Q: Which surface of the 3-hydroxyacyl-CoA dehydrogenase NAD-binding domain-containing protein from Bacillales does this nanobody cover? Here are the starting sequences, numbered sequentially along each chain.
Target: MKILVIGTGYVGTTTALVFAEMGYKVTGLDADRNNIDLLGEGTLYFYEPGLESILVKHLQEGNIKFTTDSESAIKEADIIFICTETPSGLDGSADLQNMKEVSCIRIIV
Starting nanobody: QVQLVESGGGLVQVGGSLRLSCVVSGSDFSKSAVGWYRQAPGKRREMVADIYPDGDTDYAGSVKGRFTISRDNAKKTSYLQMNNVKPEDTGVYYCRLIYGKPYWGQGTQVTVSS

The two are predicted to dock like this:
């Protein structure tokens, strides 16, 4: 079973690695080529203790890969998760448009 | 101790071919992921191709159809066959191995000239 995770920010990358730990073949897709290249090298561009070791393990085993090629990634996927940031910020103000949240939405393929 | 030795770099004319080799010692090569990265002057190092223990491969879009990565587990060697080279393929090519952690070779220069 092949899982595609769209958006390789903190939540998307963490989610992708959880699926790889569960035994799925996972692809991370993002438009940001620099971040995709860092992830493919085994380097996190954000801080999370222990996660880089898990990334390296699954890159070594071929359980996870990263790409900017959306067409090929979508064609190969059995299940797609869209893990993108949405504006959110709840800090005691009335402006909910400044809320920053990250969510994953499953799309059945 | 894991060691990676690249070879096969040099001068090649536009449209020509070149084959890079990366000989690996000190790891269980058959369980390792192996890749090729390149760096042009003043640019960030970028992925070119990867090959995994199960034989699956991945390529940067800019080289897909022109470059082929392969491995010979008996010789503990990865190859990058570069066909129809272009000026933008010029750079230092690094072998990268993942075996418990990433390891990098010293790089081999590829220069594409007209």
């Amino acid at each position: 079973m092949k899982i595609l995770v769209i958006g390789t920010g903190y939540v998307g990358t963490t989610t992708a690695l959880v699926f790889a730990e569960m035994g799925y073949k996972v692809t991370g897709l993002d438009a940001d080529r620099n971040n995709i290249d860092l992830l493919g090298e085994g380097t996190l561009y954000f801080y999370e203790p222990g996660l880089e070791s898990i990334l390296v393990k699954h890159l070594q085993e071929g359980n996870i890969k990263f790409t900017t090629d959306s067409e090929s990634a979508i064609k190969e996927a059995d299940i797609i998760f869209i893990c993108t940031e949405t504006p959110s910020g709840l800090d005691g103000s009335a402006d909910l448009q400044n809320m920053k949240e990250v969510s994953c939405i499953r799309i059945i393929v | 101790q894991v060691q990676l030795v690249e070879s096969g770099g040099g001068l090649v004319q536009v449209g020509g071919s070149l084959r890079l080799s990366c000989v690996v010692s000190g790891s269980d090569f058959s369980k390792s992921a192996v890749g090729w990265y390149r760096q042009a002057p003043g640019k960030r190092r970028e992925m070119v191709a990867d090959i995994y223990p199960d034989g699956d491969t991945d390529y940067a879009g800019s080289v897909k159809g022109r470059f082929t990565i392969s491995r010979d587990n008996a010789k503990k060697t990865s190859y990058l066959q570069m066909n129809n080279v272009k000026p933008e393929d010029t750079g230092v090519y690094y072998c990268r191995l993942i075996y418990g952690k990433p390891y990098w070779g010293q790089g081999t220069q590829v220069t594409v000239s007209s």

A: It covers a largely polar, charged patch built from helices, strand residues and loops. On the target, Leu59 and Val56 offer greasy contact, Gln60 offers hydrogen bonds, and Lys25, Lys65, Asp37, Glu41 and Asp69 supply charge. On the nanobody, Asp54 forms a salt bridge with target Lys25, Arg45 with Glu41 and Lys64 with Asp69, while Ile98 rests against Leu59 and Gln60. The structures and outcomes discussed here all come from a prediction model, not from experiments.

Q: The first step is Pro53Arg/Ile98Met/Pro102Val. Pro53 only grazes target Gln60, Ile98 lies against Leu59 and Gln60, and Pro102 touches Val56. What happens?

A: Against the starting design, the combination is predicted to be strongly damaging, so the start remains the current lead. The model finds no reliable placement for the new side chains. Met98 is still hydrophobic, so loss of greasy character doesn't explain the result, and the swaps can't be separated.

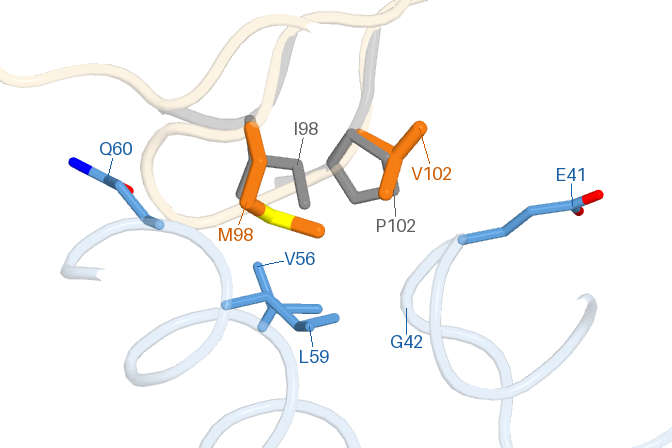
Ile98Met and Pro102Val near target Val56, Leu59 and Gln60, laid onto the earlier design's pose, with old side chains gray, new ones orange and target residues blue. In every panel, a dashed line is a polar contact in that particular model; the text goes by what most predictions agree on, which may be fewer bonds.

Q: Next is Asp54Glu/Ile98Glu/Pro102Val. Asp54 holds the salt bridge with target Lys25, and the other two make the contacts just described. Does a longer acid help?

A: Predicted affinity is much lower than for the current lead, which stays unchanged. No dependable contacts emerge. Glu54 keeps the negative charge, but Glu98 puts another where Ile98 met Leu59, a likely though unproven source of trouble.

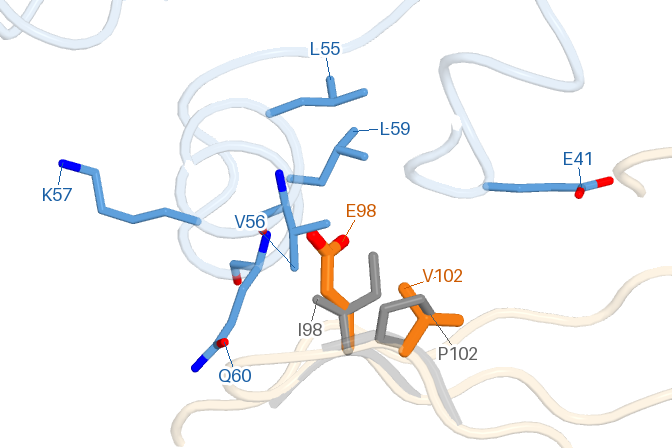
Ile98Glu and Pro102Val near target Val56, Leu59 and Gln60, laid onto the earlier design's pose.

Q: Then Ala33Leu/Tyr99His. Ala33 sits against target Gln60, and Tyr99 makes only slight contact with it.

A: This pair is predicted to be tolerated, with no clear difference from the current lead, so neither swap is carried forward. Leu33 reaches Leu59 as well as Gln60, His99 hydrogen-bonds to Gln60, and the binder's Arg44 also meets Asn34. Extra contacts, it seems, need not bring a predicted gain.

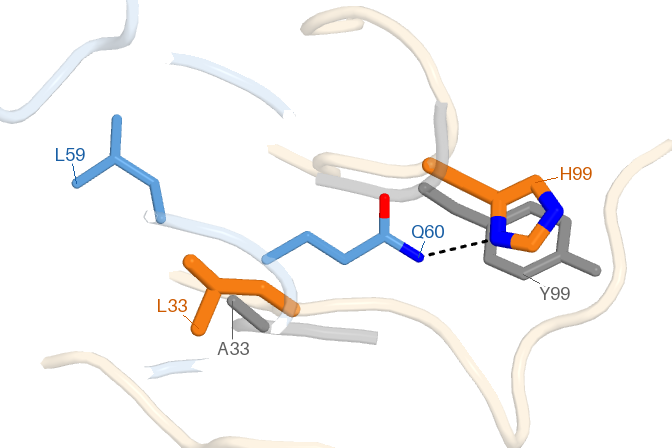
Ala33Leu and Tyr99His beside target Leu59 and Gln60.

Q: What about Tyr52Lys/Arg96Asn/Lys101Gln? Tyr52 lies against target Gly62, Arg96's side chain hydrogen-bonds to the backbone of Gly40, and Lys101 lightly touches Val56.

A: By the model, this version is far less likely to bind than the current lead, which is kept. Its interface can't be placed with confidence. One possible reason is that Asn96 is shorter than arginine and uncharged, but the loss of Tyr52's aromatic ring may matter too.

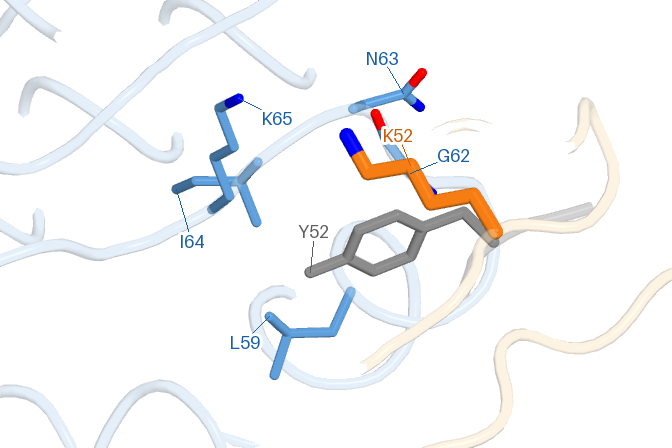
Tyr52Lys near target Leu59, Gly62 and Lys65, laid onto the earlier design's pose.

Q: Position 52 comes up again in Tyr52Pro/Tyr99Leu. The old tyrosines touch target Gly62 and, slightly, Gln60.

A: The modelled interface neither improves nor deteriorates appreciably, and the current lead stands. Pro52 still lies against Gly62, Leu99 still grazes Gln60, and the binder's Lys64 gains a hydrogen bond to Ser72. In this background, the main contacts at both positions survive without the aromatic rings.

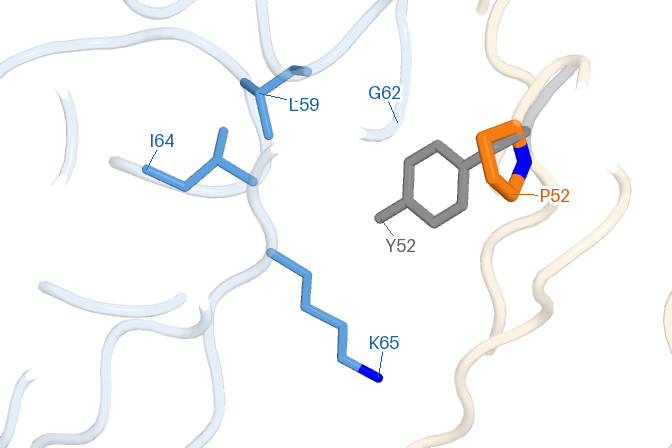
Tyr52Pro near target Leu59, Gly62 and Lys65.

Q: Now Ala33Val/Ile98Leu/Tyr99Val, all hydrophobic replacements. Ala33 and Ile98 both contact target Gln60, Ile98 also meets Leu59, and Tyr99 is peripheral.

A: A large predicted loss against the current lead, which doesn't change. The model can't settle the new contacts. Since every replacement is hydrophobic, polarity is a poor explanation; side-chain shape may matter, but nothing here isolates it.

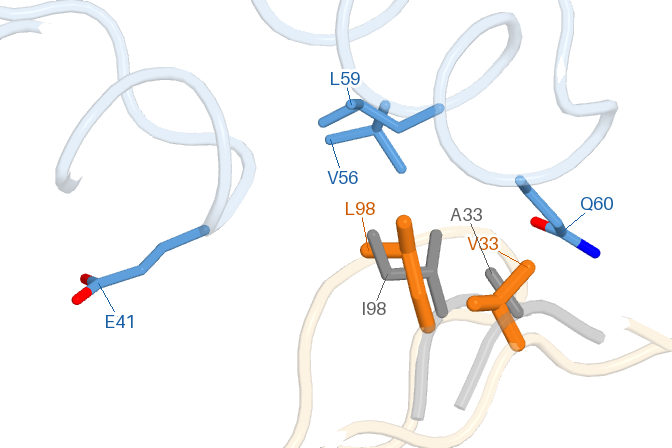
Ile98Leu and Ala33Val near target Val56, Leu59 and Gln60.

Q: Tyr52Val/Asp56Arg follows. Tyr52 rests on target Gly62, while Asp56 has no steady partner on the target.

A: The pair is predicted to be plainly damaging, though less drastically than some earlier combinations, and the current lead holds. No trustworthy arrangement appears. Arg56 brings positive charge to a region that already has target Lys25 and Lys65, which may be unfavorable.

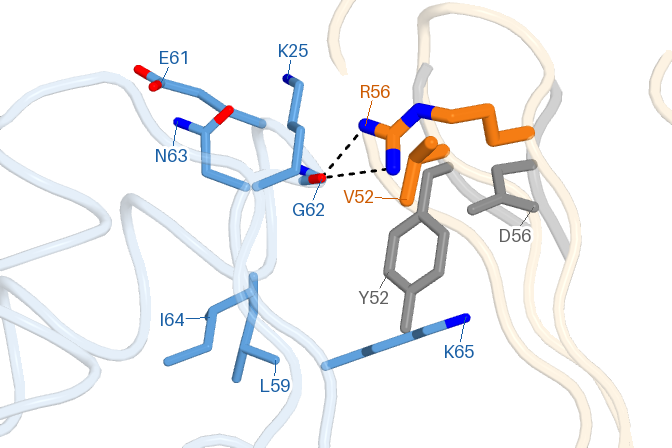
Tyr52Val and Asp56Arg near target Lys25, Gly62 and Lys65.

Q: The next step is Lys31Thr/Ile98Tyr/Pro102Ala. Lys31's backbone hydrogen-bonds to target Gln60, Ile98 covers Leu59 and Gln60, and Pro102 meets Val56.

A: This one is predicted to be advantageous, a plain gain, and all three swaps are carried into a new current lead. Tyr98 keeps the contact with Leu59 and Gln60, adds Gly40, and hydrogen-bonds to Gly40's backbone. Ala102 now touches Glu41, and Thr31 only skims Gln60. Elsewhere on the binder, Ala33 forms a backbone-to-backbone hydrogen bond with Gln60, Arg44 forms a salt bridge with Asp37, and Pro53 meets Glu61, while Arg96 loses its bond to Gly40. Tyrosine's mix of aromatic surface and polar group plausibly helps, but the credit is shared.

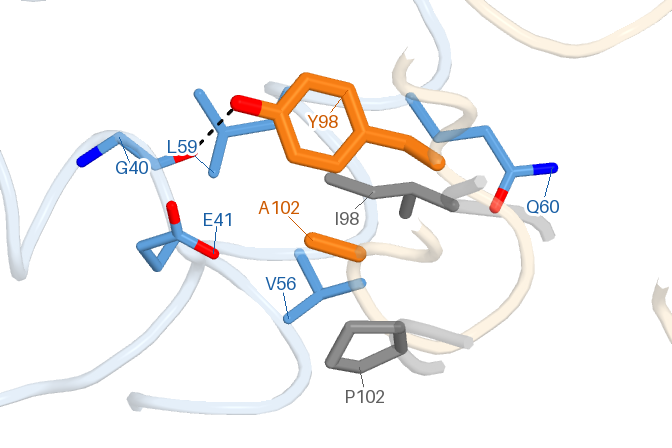
Ile98Tyr and Pro102Ala near target Gly40, Glu41, Leu59 and Gln60.

Q: From that lead, Asp58Trp/Tyr98Ile. Asp58 forms a salt bridge with target Lys65 but sits near the like-charged Glu76. Tyr98 makes the Gly40, Leu59 and Gln60 contacts, and the swap restores the starting isoleucine.

A: Predicted affinity is much higher, and both swaps enter the new current lead. Trp58 spreads over Lys65, Thr67, Ser72 and Glu76, and Ile98 again lies against Leu59 and Gln60. The binder's Tyr52 now also reaches Lys65, and Asp56 forms salt bridges with Lys2 and Lys25, though Trp104 loses a hydrogen bond to Glu41. A likely reason is that a broad aromatic side chain replaces an acid facing Glu76, but the pair was tested together.

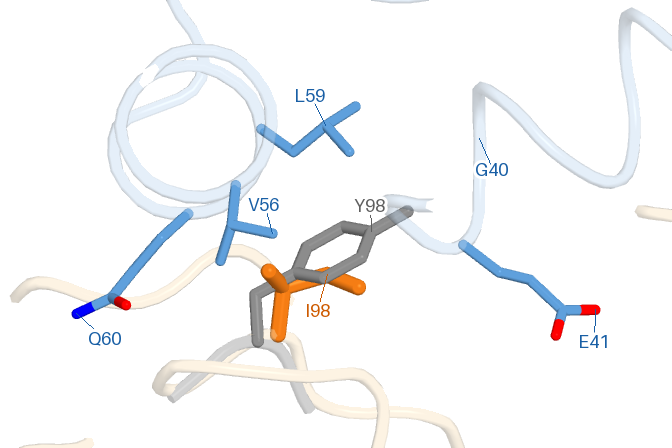
Tyr98Ile near target Gly40, Leu59 and Gln60.

Q: Next, Pro53Ser/Gly100Arg. Pro53 lies against target Glu61, and Gly100's backbone hydrogen-bonds to Gln60.

A: The modelled interface deteriorates sharply, so the current lead remains. Arg100 keeps the backbone bond to Gln60, but Ser53 merely brushes Gln60 and no longer meets Glu61. The binder's Ala33 loses its backbone bond with Gln60 and Arg44 its contact with Arg33, although Tyr37 gains a bond to Gly40's backbone. These changes suggest a disturbed fit without fully explaining so large a loss.

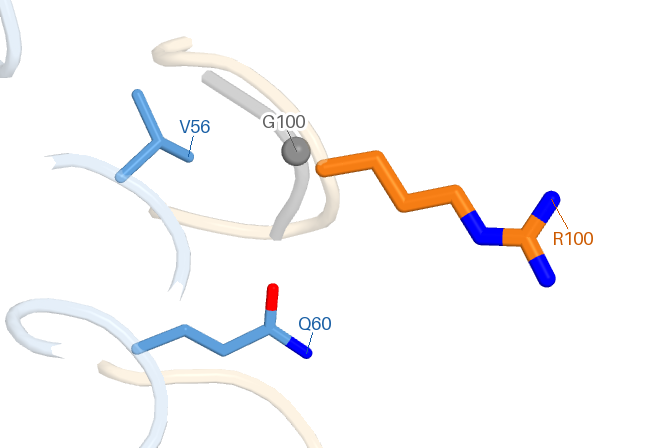
Gly100Arg near target Val56 and Gln60.

Q: What of Trp58Tyr/Ile98Leu/Lys101Arg? Trp58 covers target Lys65, Thr67, Ser72 and Glu76, Ile98 meets Leu59 and Gln60, and Lys101 just reaches Val56.

A: The combination is much less likely to bind than the current lead, by the model, and is dropped. Its contacts can't be assigned with confidence. Tyr58 is aromatic but smaller than tryptophan, so it may cover less; Leu98 is an equally open suspect.

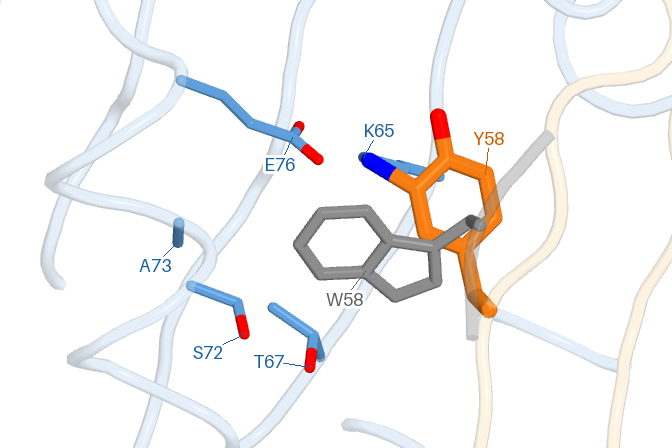
Trp58Tyr near target Lys65, Thr67, Ser72 and Glu76.

Q: Ala33Leu returns in Ala33Leu/Arg96Gln/Gly100Ser. Ala33 contacts target Gln60 and shares a backbone bond with it, Arg96's side chain bonds to Gly40's backbone, and Gly100's backbone bonds to Gln60.

A: Here the prediction is a severe loss, and the current lead is unchanged. The model offers no firm picture of the altered side chains. Leu33 was tolerated earlier in another background, so the loss of Arg96's charge and length may contribute, as may the change at Gly100.

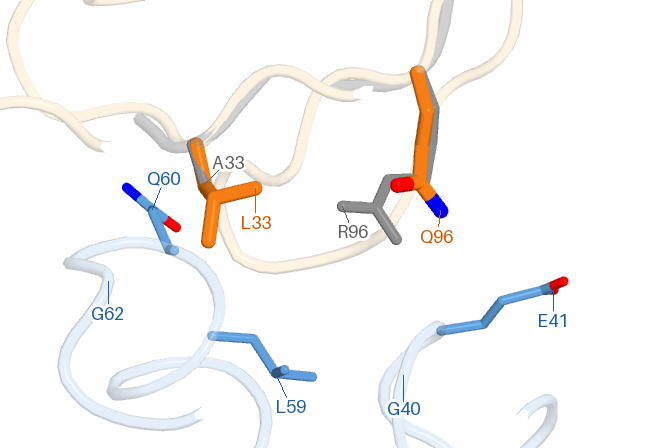
Ala33Leu and Arg96Gln near target Gly40, Leu59 and Gln60, laid onto the earlier design's pose.

Q: Now Ala33Glu/Tyr52Ala/Lys101Leu. Ala33 has its Gln60 contacts, Tyr52 touches target Gly62 and Lys65, and Lys101 lightly meets Val56.

A: Predicted to be highly damaging, this set leaves the current lead in place. Nothing about the new contacts is clear. Ala52 gives up the aromatic surface beside Lys65, and Glu33 is larger and charged; either could hurt.

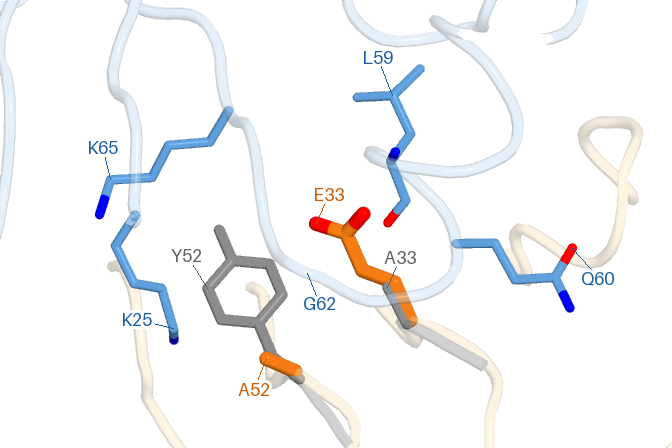
Ala33Glu and Tyr52Ala near target Gln60, Gly62 and Lys65, laid onto the earlier design's pose.

Q: And Ile98Ser/Tyr99Trp/Gly100Val? Ile98 lies on target Leu59 and Gln60, Tyr99 grazes Gln60, and Gly100's backbone bonds to Gln60.

A: Predicted affinity falls a long way below the current lead, which is retained. The model reaches no settled pose. Ser98 is small and polar where isoleucine met Leu59, a plausible weakness, though its neighbors change too.

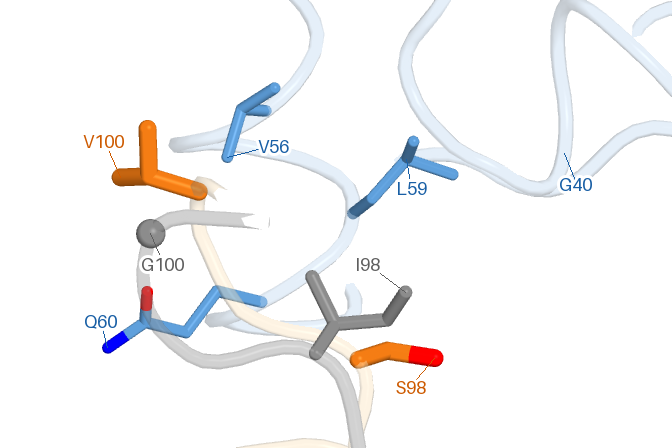
Ile98Ser and Gly100Val near target Val56, Leu59 and Gln60, laid onto the earlier design's pose.

Q: Ala33Glu/Tyr99Ser/Ala102Lys puts a lysine where Ala102 sits against target Glu41. Ala33 and Tyr99 both touch Gln60, the latter slightly.

A: Despite the apparent charge match, there is a large predicted loss, and the current lead stays. No reliable salt bridge to Glu41 can be read from the model. Opposite charge alone evidently doesn't rescue this combination; the contacts don't reveal which swap does the harm.

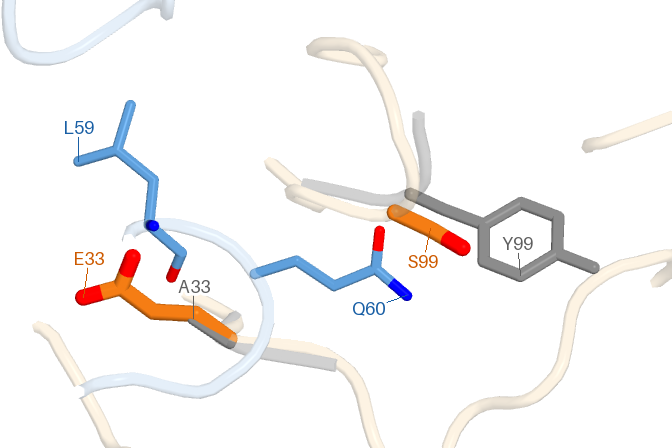
Ala33Glu and Tyr99Ser near target Leu59 and Gln60, laid onto the earlier design's pose.

Q: Then Thr31Lys/Tyr52Pro/Trp58Thr, which restores the starting Lys31. Thr31 skims target Gln60 and Glu61, Tyr52 meets Gly62 and Lys65, and Trp58 covers Lys65, Thr67, Ser72 and Glu76.

A: It is predicted to be far worse than the current lead and isn't adopted. Thr58 contacts and hydrogen-bonds to Lys65 but loses the rest of tryptophan's footprint. Pro52 makes only light contact, Lys31 still skims the same residues, and the binder's Asp56 loses its salt bridge with Lys25. The smaller side chain at 58 probably matters, but it isn't isolated.

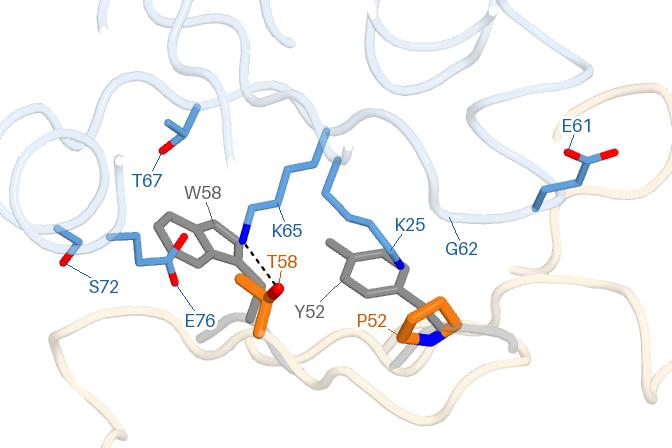
Trp58Thr and Tyr52Pro near target Lys25, Gly62, Lys65, Ser72 and Glu76.

Q: Finally, Ile98Val/Tyr99Leu. Ile98 rests on target Leu59 and Gln60, and Tyr99 barely reaches Gln60.

A: The model predicts a heavy loss, so the current lead survives. The new contacts remain unresolved. Leu99 was tolerated earlier in a different background, which casts some suspicion on the slightly smaller Val98, but doesn't settle it.

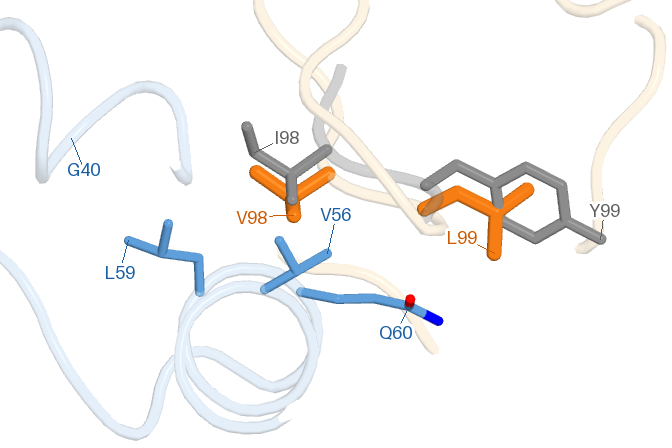
Ile98Val and Tyr99Leu near target Val56, Leu59 and Gln60.

Q: Which design is best overall?

A: It is the lead set by Asp58Trp/Tyr98Ile. Relative to the start, it carries Lys31Thr, Asp58Trp and Pro102Ala, with Ile98 restored, and its predicted affinity is far higher.
Final nanobody: QVQLVESGGGLVQVGGSLRLSCVVSGSDFSTSAVGWYRQAPGKRREMVADIYPDGDTWYAGSVKGRFTISRDNAKKTSYLQMNNVKPEDTGVYYCRLIYGKAYWGQGTQVTVSS

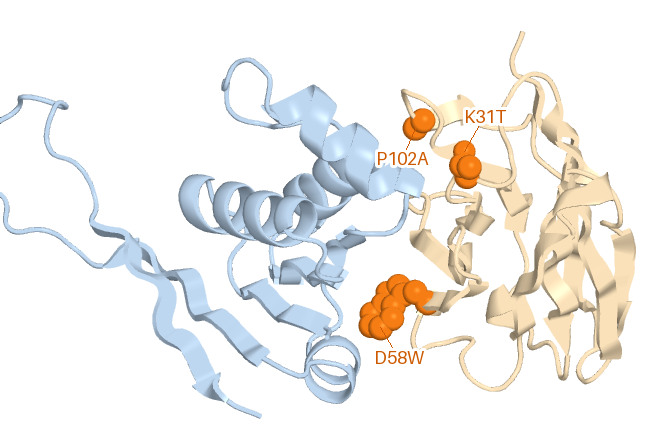
The whole final complex, with the target pale blue, the binder pale orange and the side chains that differ from the start shown as orange spheres.

Q: So what does this target want from a binder?

A: The predictions favor a broad aromatic at 58, where tryptophan covers target Lys65, Thr67, Ser72 and Glu76; tyrosine and threonine there appear only in losing combinations. They favor a hydrophobic residue at 98 against Leu59 and Gln60. Isoleucine serves best, tyrosine appears in one improved design, and methionine, leucine, valine, serine and glutamate appear only in losing sets. Acids at 54 and 56 suit Lys2 and Lys25, so positive charge is best avoided there. Arg96 is worth keeping for Gly40's backbone, and Gly100 for its backbone bond to Gln60, since every set replacing either one loses.

Small Ala33 fits beside Gln60; leucine is tolerated once, but glutamate only accompanies losses. Tyr52 is the safer choice near Gly62 and Lys65, though proline is tolerated in the starting background. At 102, alanine belongs to the improved designs, while valine and lysine appear only in losing ones. Because every step combines swaps, these are leanings rather than proven single-residue effects.